Q: The target is an actinomycete reactive intermediate/imine deaminase: MSDVVRTQFADGRTRPYSASAAAGGTIFLCGQVPTRADGTTPADIAGQVRQAFDNLEAVLAEAGSTLSHLLKLTVYLADLDEFDAYNAAYLARLEGHPLPPRTTVQVAGFRGDKRIEIDAVAASTT

The starting binder is a nanobody: QVQLQESGGGLVQAGGSLRLSCAASGSSFKFDSMGWYRQAPGKQREFVAISRGSILTTAGSVKGRFTISRDNAKNTVYLQMNSLEPEDTAVYYCNVKIGGVRYWGQGTQVTVSA

Folding the sequences together gives this model.
Amino acid sequence: MSDVVRTQFADGRTRPYSASAAAGGTIFLCGQVPTRADGTTPADIAGQVRQAFDNLEAVLAEAGSTLSHLLKLTVYLADLDEFDAYNAAYLARLEGHPLPPRTTVQVAGFRGDKRIEIDAVAASTT
Amino acid sequence: QVQLQESGGGLVQAGGSLRLSCAASGSSFKFDSMGWYRQAPGKQREFVAISRGSILTTAGSVKGRFTISRDNAKNTVYLQMNSLEPEDTAVYYCNVKIGGVRYWGQGTQVTVSA
Repeated sequence: MSDVVRTQFADGRTRPYSASAAAGGTIFLCGQVPTRADGTTPADIAGQVRQAFDNLEAVLAEAGSTLSHLLKLTVYLADLDEFDAYNAAYLARLEGHPLPPRTTVQVAGFRGDKRIEIDAVAASTT
Repeated sequence: QVQLQESGGGLVQAGGSLRLSCAASGSSFKFDSMGWYRQAPGKQREFVAISRGSILTTAGSVKGRFTISRDNAKNTVYLQMNSLEPEDTAVYYCNVKIGGVRYWGQGTQVTVSA
């Protein structure tokens, strides 16, 4: 059996989930929401996209991966009417990185003022 | 047991630069990663930069301004911080992972005045 290697969040808070779990060179990340270090959330979808990807990049770095090693993204939006604004921010944020396979869908809702959540699978860099 | 010694913090005016150092000492060890995190008052500790082998990653909020590097012969990781802004004010923590175990330094204060 392959061992499962897990990472926890660097902030030391206990959560009912790991930040990532990996086996066989494949890393599964917990969903990334657009919460800043001070607990606030950017007001518009473009800001939320940037923040969610910043949070994803931090967890990837902890897990031994990068934004260039994404194998799959699943993106959940509060409202598909915001797709064009989300997509523009997504492309700007990933400038210089290979674009991964992506699924984008609308969900019935999020807690609080979130407009996006990002689910990711990545390859280990080593 | 691993001991981490940070240095290079201090007070600097906005637009200025600082170079943080973190030296790891103790028994012989192979690093999974070496990096920097920061915590400002009222905020959770957040990722700044990490070096994992030859792969370097910096947080989006400091990309283009901060650069991580390491000297493996000295077991030392550096954070070059340029174009500092008041929002960069925080305690900066060195972090290393060895065999999957995370070790933290004591922290060094960086204060950026307007």

How do they sit together?

A: Every structure and binding effect here is a computed prediction, not a measurement. Numbering runs sequentially along each chain, without an antibody scheme.

The nanobody leans heavily on its framework. Its Y37, R45 and W104 meet the target's loop residue A10, while its K43, Q44 and E46 meet target A37. Binder F47, I50 and T57 lie against the target helix around A61. On that helix, target E62 takes a hydrogen bond from binder Y37 and forms a salt bridge with R102 in CDR3.

Q: Binder R52, in CDR2, rests against target G64. After R52T, is binding more or less avid?

A: Less avid, the prediction suggests, and the binder's placement becomes uncertain. Threonine may be too short to reach the end of the helix.

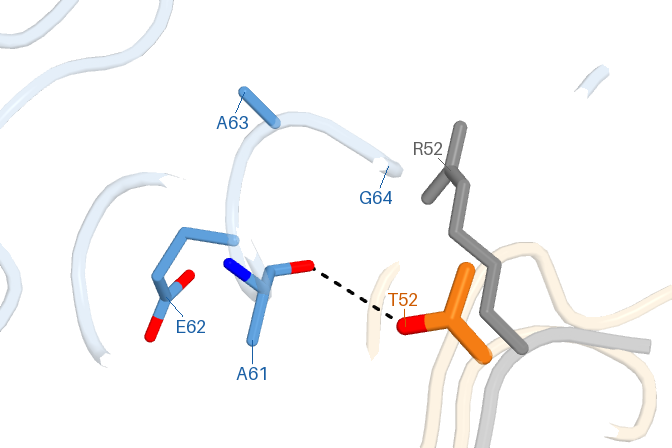
R52T near target A61, E62, A63 and G64, with the old side chain gray, the new one orange and target residues blue. The close-ups each come from a single predicted structure, whose polar contacts are dashed; some don't hold up in repeat predictions, and the text doesn't count them.

Q: Binder I50 touches target A61, and R52 touches G64. Is I50Y/R52M expected to keep, gain or lose binding?

A: It is likely to lose a great deal, and no reliable arrangement emerges. Tyrosine might crowd the helix, but the two replacements cannot be judged separately.

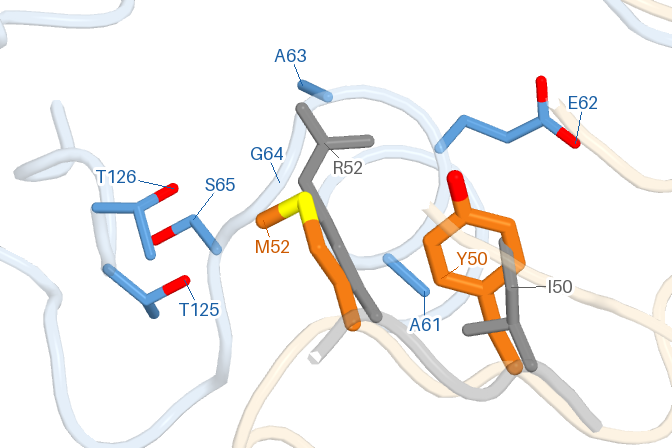
I50Y/R52M laid onto the earlier pose, near target A61 to S65, T125 and T126.

Q: Does I50E, at that same contact with target A61, make the binder stick better?

A: No, predicted binding is far worse, with no dependable placement. Glutamate probably fits poorly because it puts a negative charge against a methyl group and near target E62.

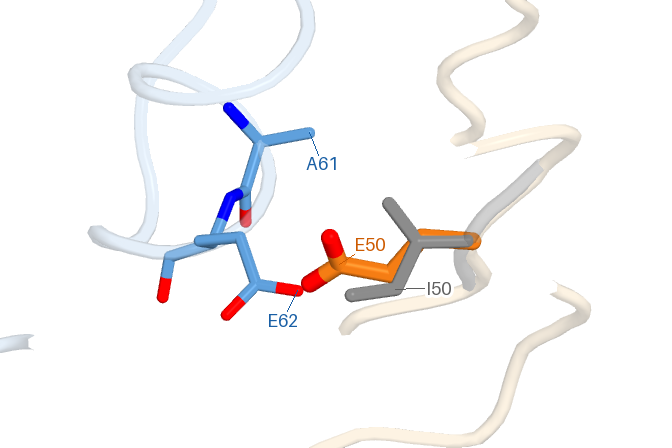
I50E laid onto the earlier pose, beside target A61 and E62.

Q: Binder S54 in CDR2 and G99 in CDR3 make no lasting target contact. With S54G/G99R, is binding tightened or loosened?

A: Tightened, by the look of the model, so both replacements enter the working design. Neither new residue holds a contact, but binder K97 gains a salt bridge to target E62, while Y37 loses its packing there. The benefit may come indirectly through loop shape, and neither replacement can claim it alone.

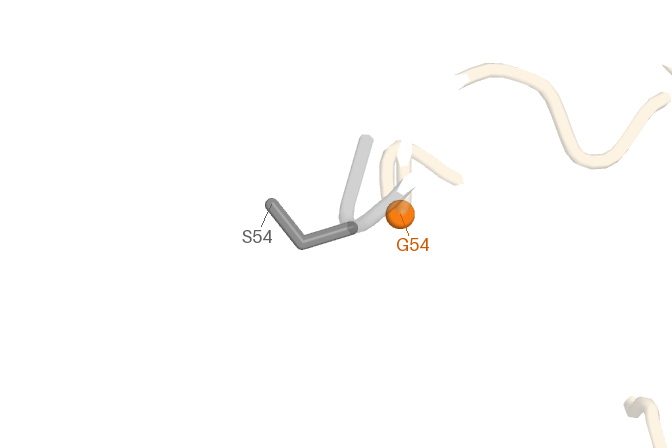
S54G, with no target residue close enough to be drawn.

Q: Binder I50 meets target A61, and R102 pairs with E62. After I50E/R102E, is binding more or less avid?

A: Much less avid, as modelled, with no clear docking position. Reversing the charge at 102 should repel E62, though I50E was already damaging alone.

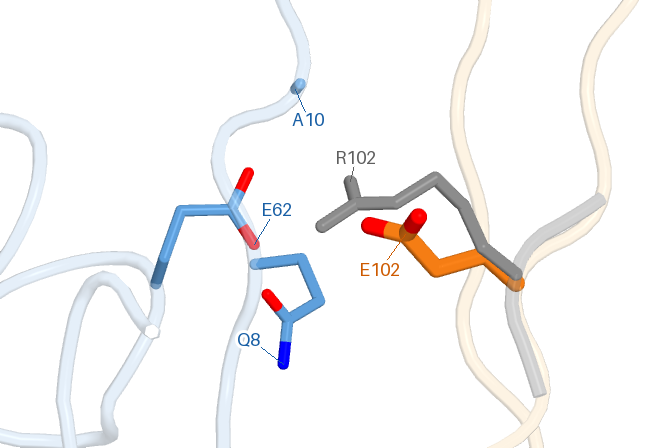
R102E laid onto the earlier pose, near target Q8, A10 and E62.

Q: Would R52L/R102D, changing the residues that meet target G64 and E62, keep, gain or lose binding?

A: A large loss is expected, and the pose is unresolved. Aspartate cannot sustain the salt bridge, and leucine's side chain offers no hydrogen bonds; either could matter.

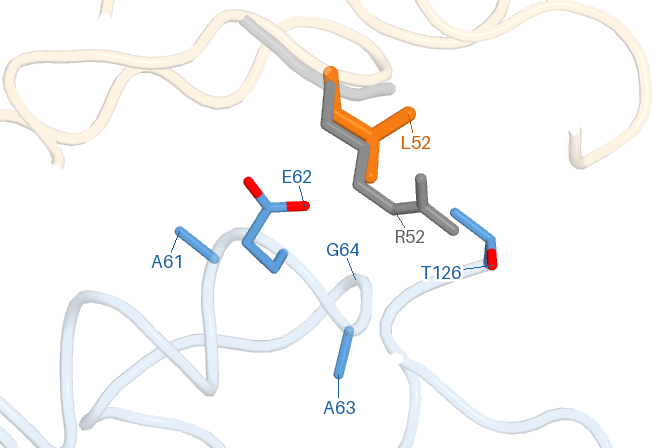
R52L laid onto the earlier pose, near target A61 to G64 and T126.

Q: Binder R52 lies against target G64, and K97 in CDR3 pairs with E62. Does R52H/K97M improve binding?

A: Yes, greatly, according to the prediction, and the working design takes both. H52 hydrogen-bonds to the backbone of target E62 and nestles against A63 and G64, while M97 lies against E62. Binder Y37 regains its packing on E62, R102 adds a hydrogen bond to the backbone of target Q8, and F47 loses touch with A61.

Helix ends expose backbone carbonyls, which may suit histidine, and methionine could cover E62's hydrocarbon stem. Their shares of the gain are unknown.

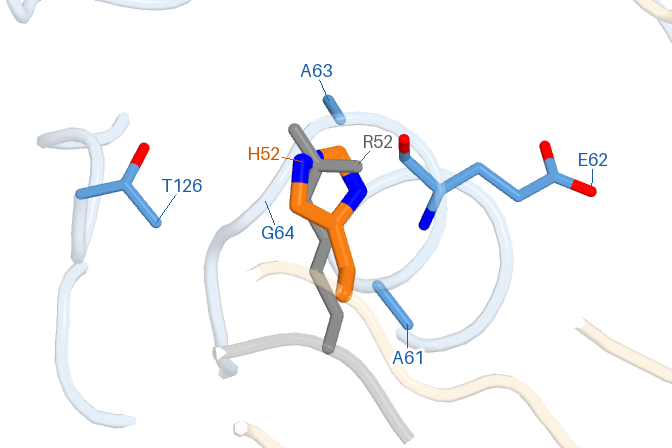
R52H beside target A61 to G64 and T126.

Q: Binder R99 now grazes target V5 and R6, while R102 engages Q8, A10 and E62. With R99E/R102Y, is binding tightened or loosened?

A: Sharply loosened, the model suggests, leaving the placement in doubt. Losing R102's salt bridge is a plausible cause, though the new acid at 99 may contribute.

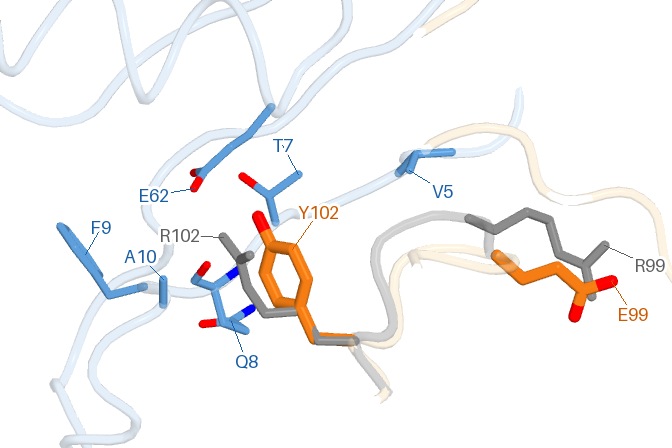
R99E/R102Y laid onto the earlier pose, near target V5, T7 to A10 and E62.

Q: Binder G53 in CDR2 brushes target T126, and R99 brushes V5 and R6. After G53V/R99L, is binding more or less avid?

A: Far less avid, by prediction, with no trustworthy pose. Valine might strain a turn that needs glycine's flexibility, but R99L clouds that reading.

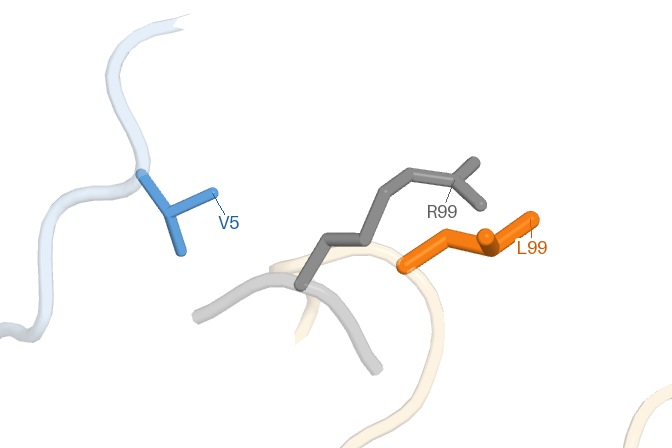
R99L laid onto the earlier pose, near target V5.

Q: Is G53F alone, at that light contact with target T126, expected to keep, gain or lose binding?

A: It is likely to lose heavily, even though F53 settles against T126. The contact does not explain the loss. As with valine, replacing glycine may distort the loop next to binder H52.

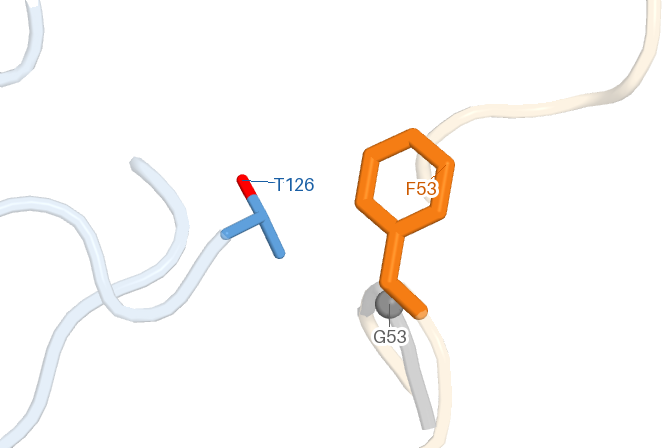
G53F beside target T126.

Q: Binder M97 lies against target E62. Does M97R make the binder stick better?

A: No, computed binding is much worse. R97 hydrogen-bonds to the backbone of E62 without forming a salt bridge, and binder Q44 and R45 gain contacts with target R13 and D11. Arginine's bulky charged tip may fit less well than methionine, despite the nearby acid.

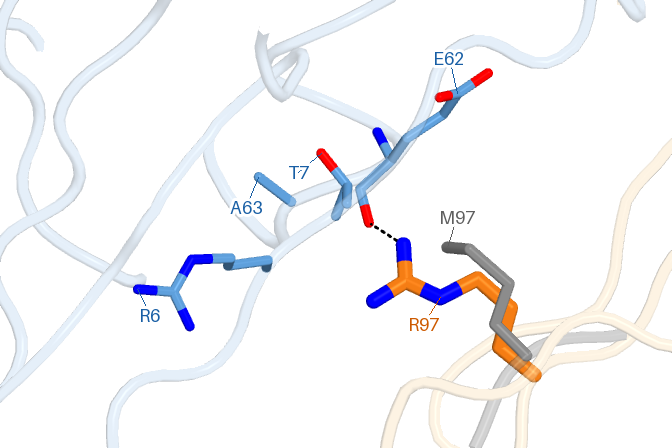
M97R near target R6, T7, E62 and A63.

Q: Binder R99 skims target V5 and R6, and R102 holds Q8, A10 and E62. With R99Y/R102N, is binding tightened or loosened?

A: Greatly loosened, as predicted, and the docking is uncertain. Asparagine lacks arginine's reach and charge, a likely cause, though tyrosine's part cannot be separated.

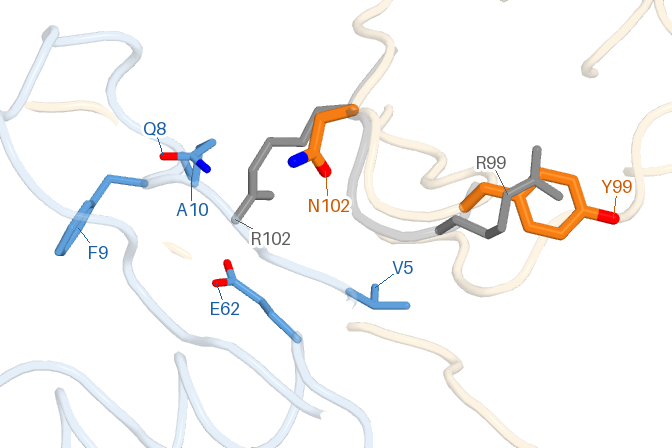
R99Y/R102N laid onto the earlier pose, near target V5, Q8 to A10 and E62.

Q: Binder I50 now contacts target A61 and E62, and G100 in CDR3 lightly touches V5, R6 and T7. After I50T/G100N, is binding more or less avid?

A: Much less avid, the model indicates. N100 contacts V5 and R6 and hydrogen-bonds to the backbone of R6 and T7, and binder R45 reaches target D11. However, T50 keeps only A61, and M97 also loses E62. Packing around E62 may matter more than the added bonds.

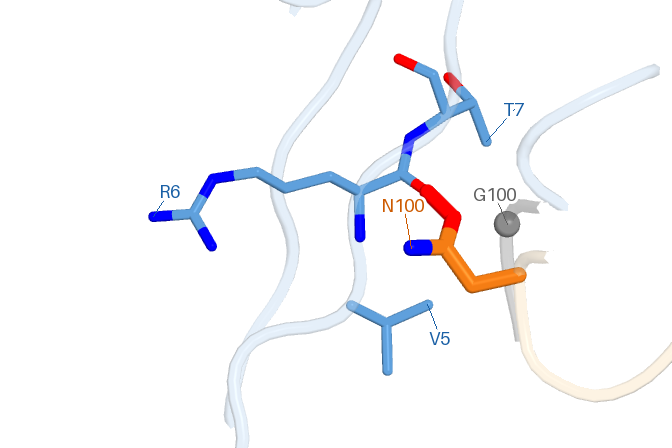
G100N beside target V5, R6 and T7.

Q: Binder S33, in CDR1, has no consistent target contact. Would S33A keep, gain or lose binding?

A: It is predicted to gain, and it joins the working design. A33 makes no lasting contact either, so the interface offers no explanation. Dropping the hydroxyl might help neighboring binder residues settle.

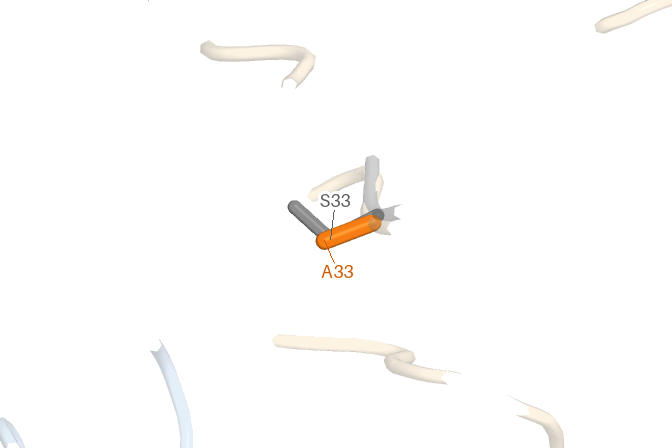
S33A, with no target residue close enough to be drawn.

Q: Binder H52 now hydrogen-bonds to the backbone of target A61, E62 and G64, and rests against A63 and G64. Does H52Q improve binding?

A: No, predicted binding falls steeply and the pose becomes unreliable. Glutamine can also donate hydrogen bonds, so histidine's compact, rigid ring probably matters as well as its polarity.

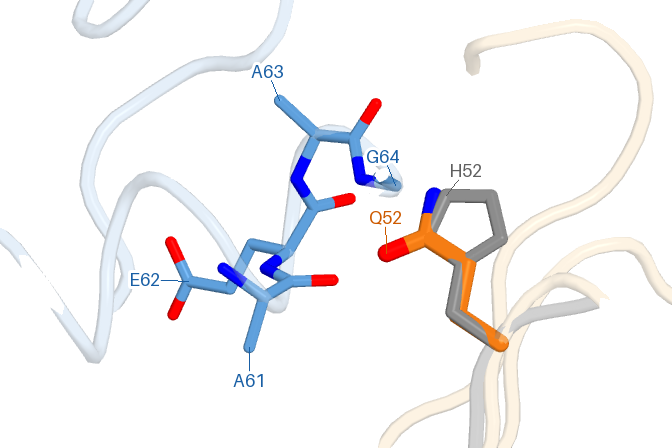
H52Q laid onto the earlier pose, near target A61 to G64.

Q: Binder K30 in CDR1 makes no regular target contact, and R99 just reaches V5. With K30R/R99K, is binding tightened or loosened?

A: Seemingly neither in the model, so the working design stands. R30 still holds no contact, K99 grazes target V5 and R6, and binder Q44 loses a contact with target D11. Both replacements keep a positive charge at peripheral positions, which may explain the tolerance.

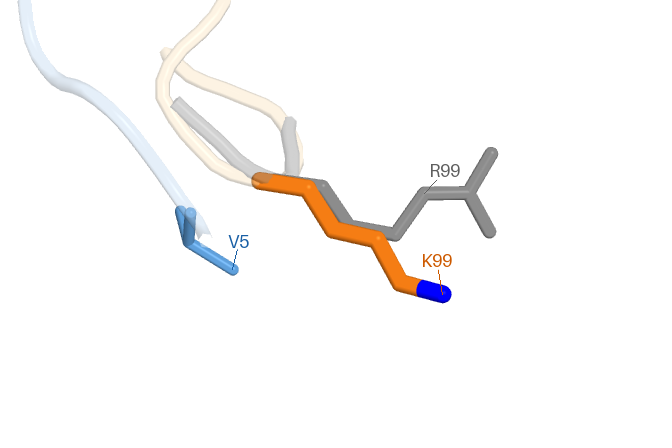
R99K near target V5.

Q: Which design comes out best overall?

A: The one carrying S33A/R52H/S54G/K97M/G99R, predicted to bind far better than the start and with a confidently modelled interface: QVQLQESGGGLVQAGGSLRLSCAASGSSFKFDAMGWYRQAPGKQREFVAISHGGILTTAGSVKGRFTISRDNAKNTVYLQMNSLEPEDTAVYYCNVMIRGVRYWGQGTQVTVSA

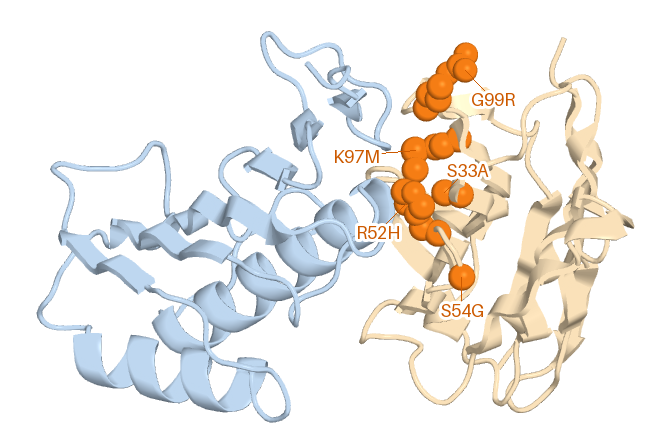
The whole final complex, target pale blue and binder pale orange, with side chains that differ from the start as orange spheres.

Q: What does this target want from a binder?

A: The predictions favor a close fit around target A61 to G64. That means histidine at binder 52 to bond with the exposed backbone, hydrophobic isoleucine at 50, and methionine rather than arginine at 97. Target E62 pairs with binder Y37 and R102. Every variant lacking R102 fares much worse, although each carries a second replacement.

The framework supplies the rest, with Y37, R45 and W104 at target A10, residues 43, 44 and 46 at A37, and F47 on the helix alongside CDR2's T57, though no trial varies these. Alanine at 33 is favored, as is glycine at 54 together with arginine at 99, apparently for indirect reasons.

The predictions argue against acid at 50, bulk at 53, giving up the positive charge at 102, and trading packing around E62 for extra contacts at the edge.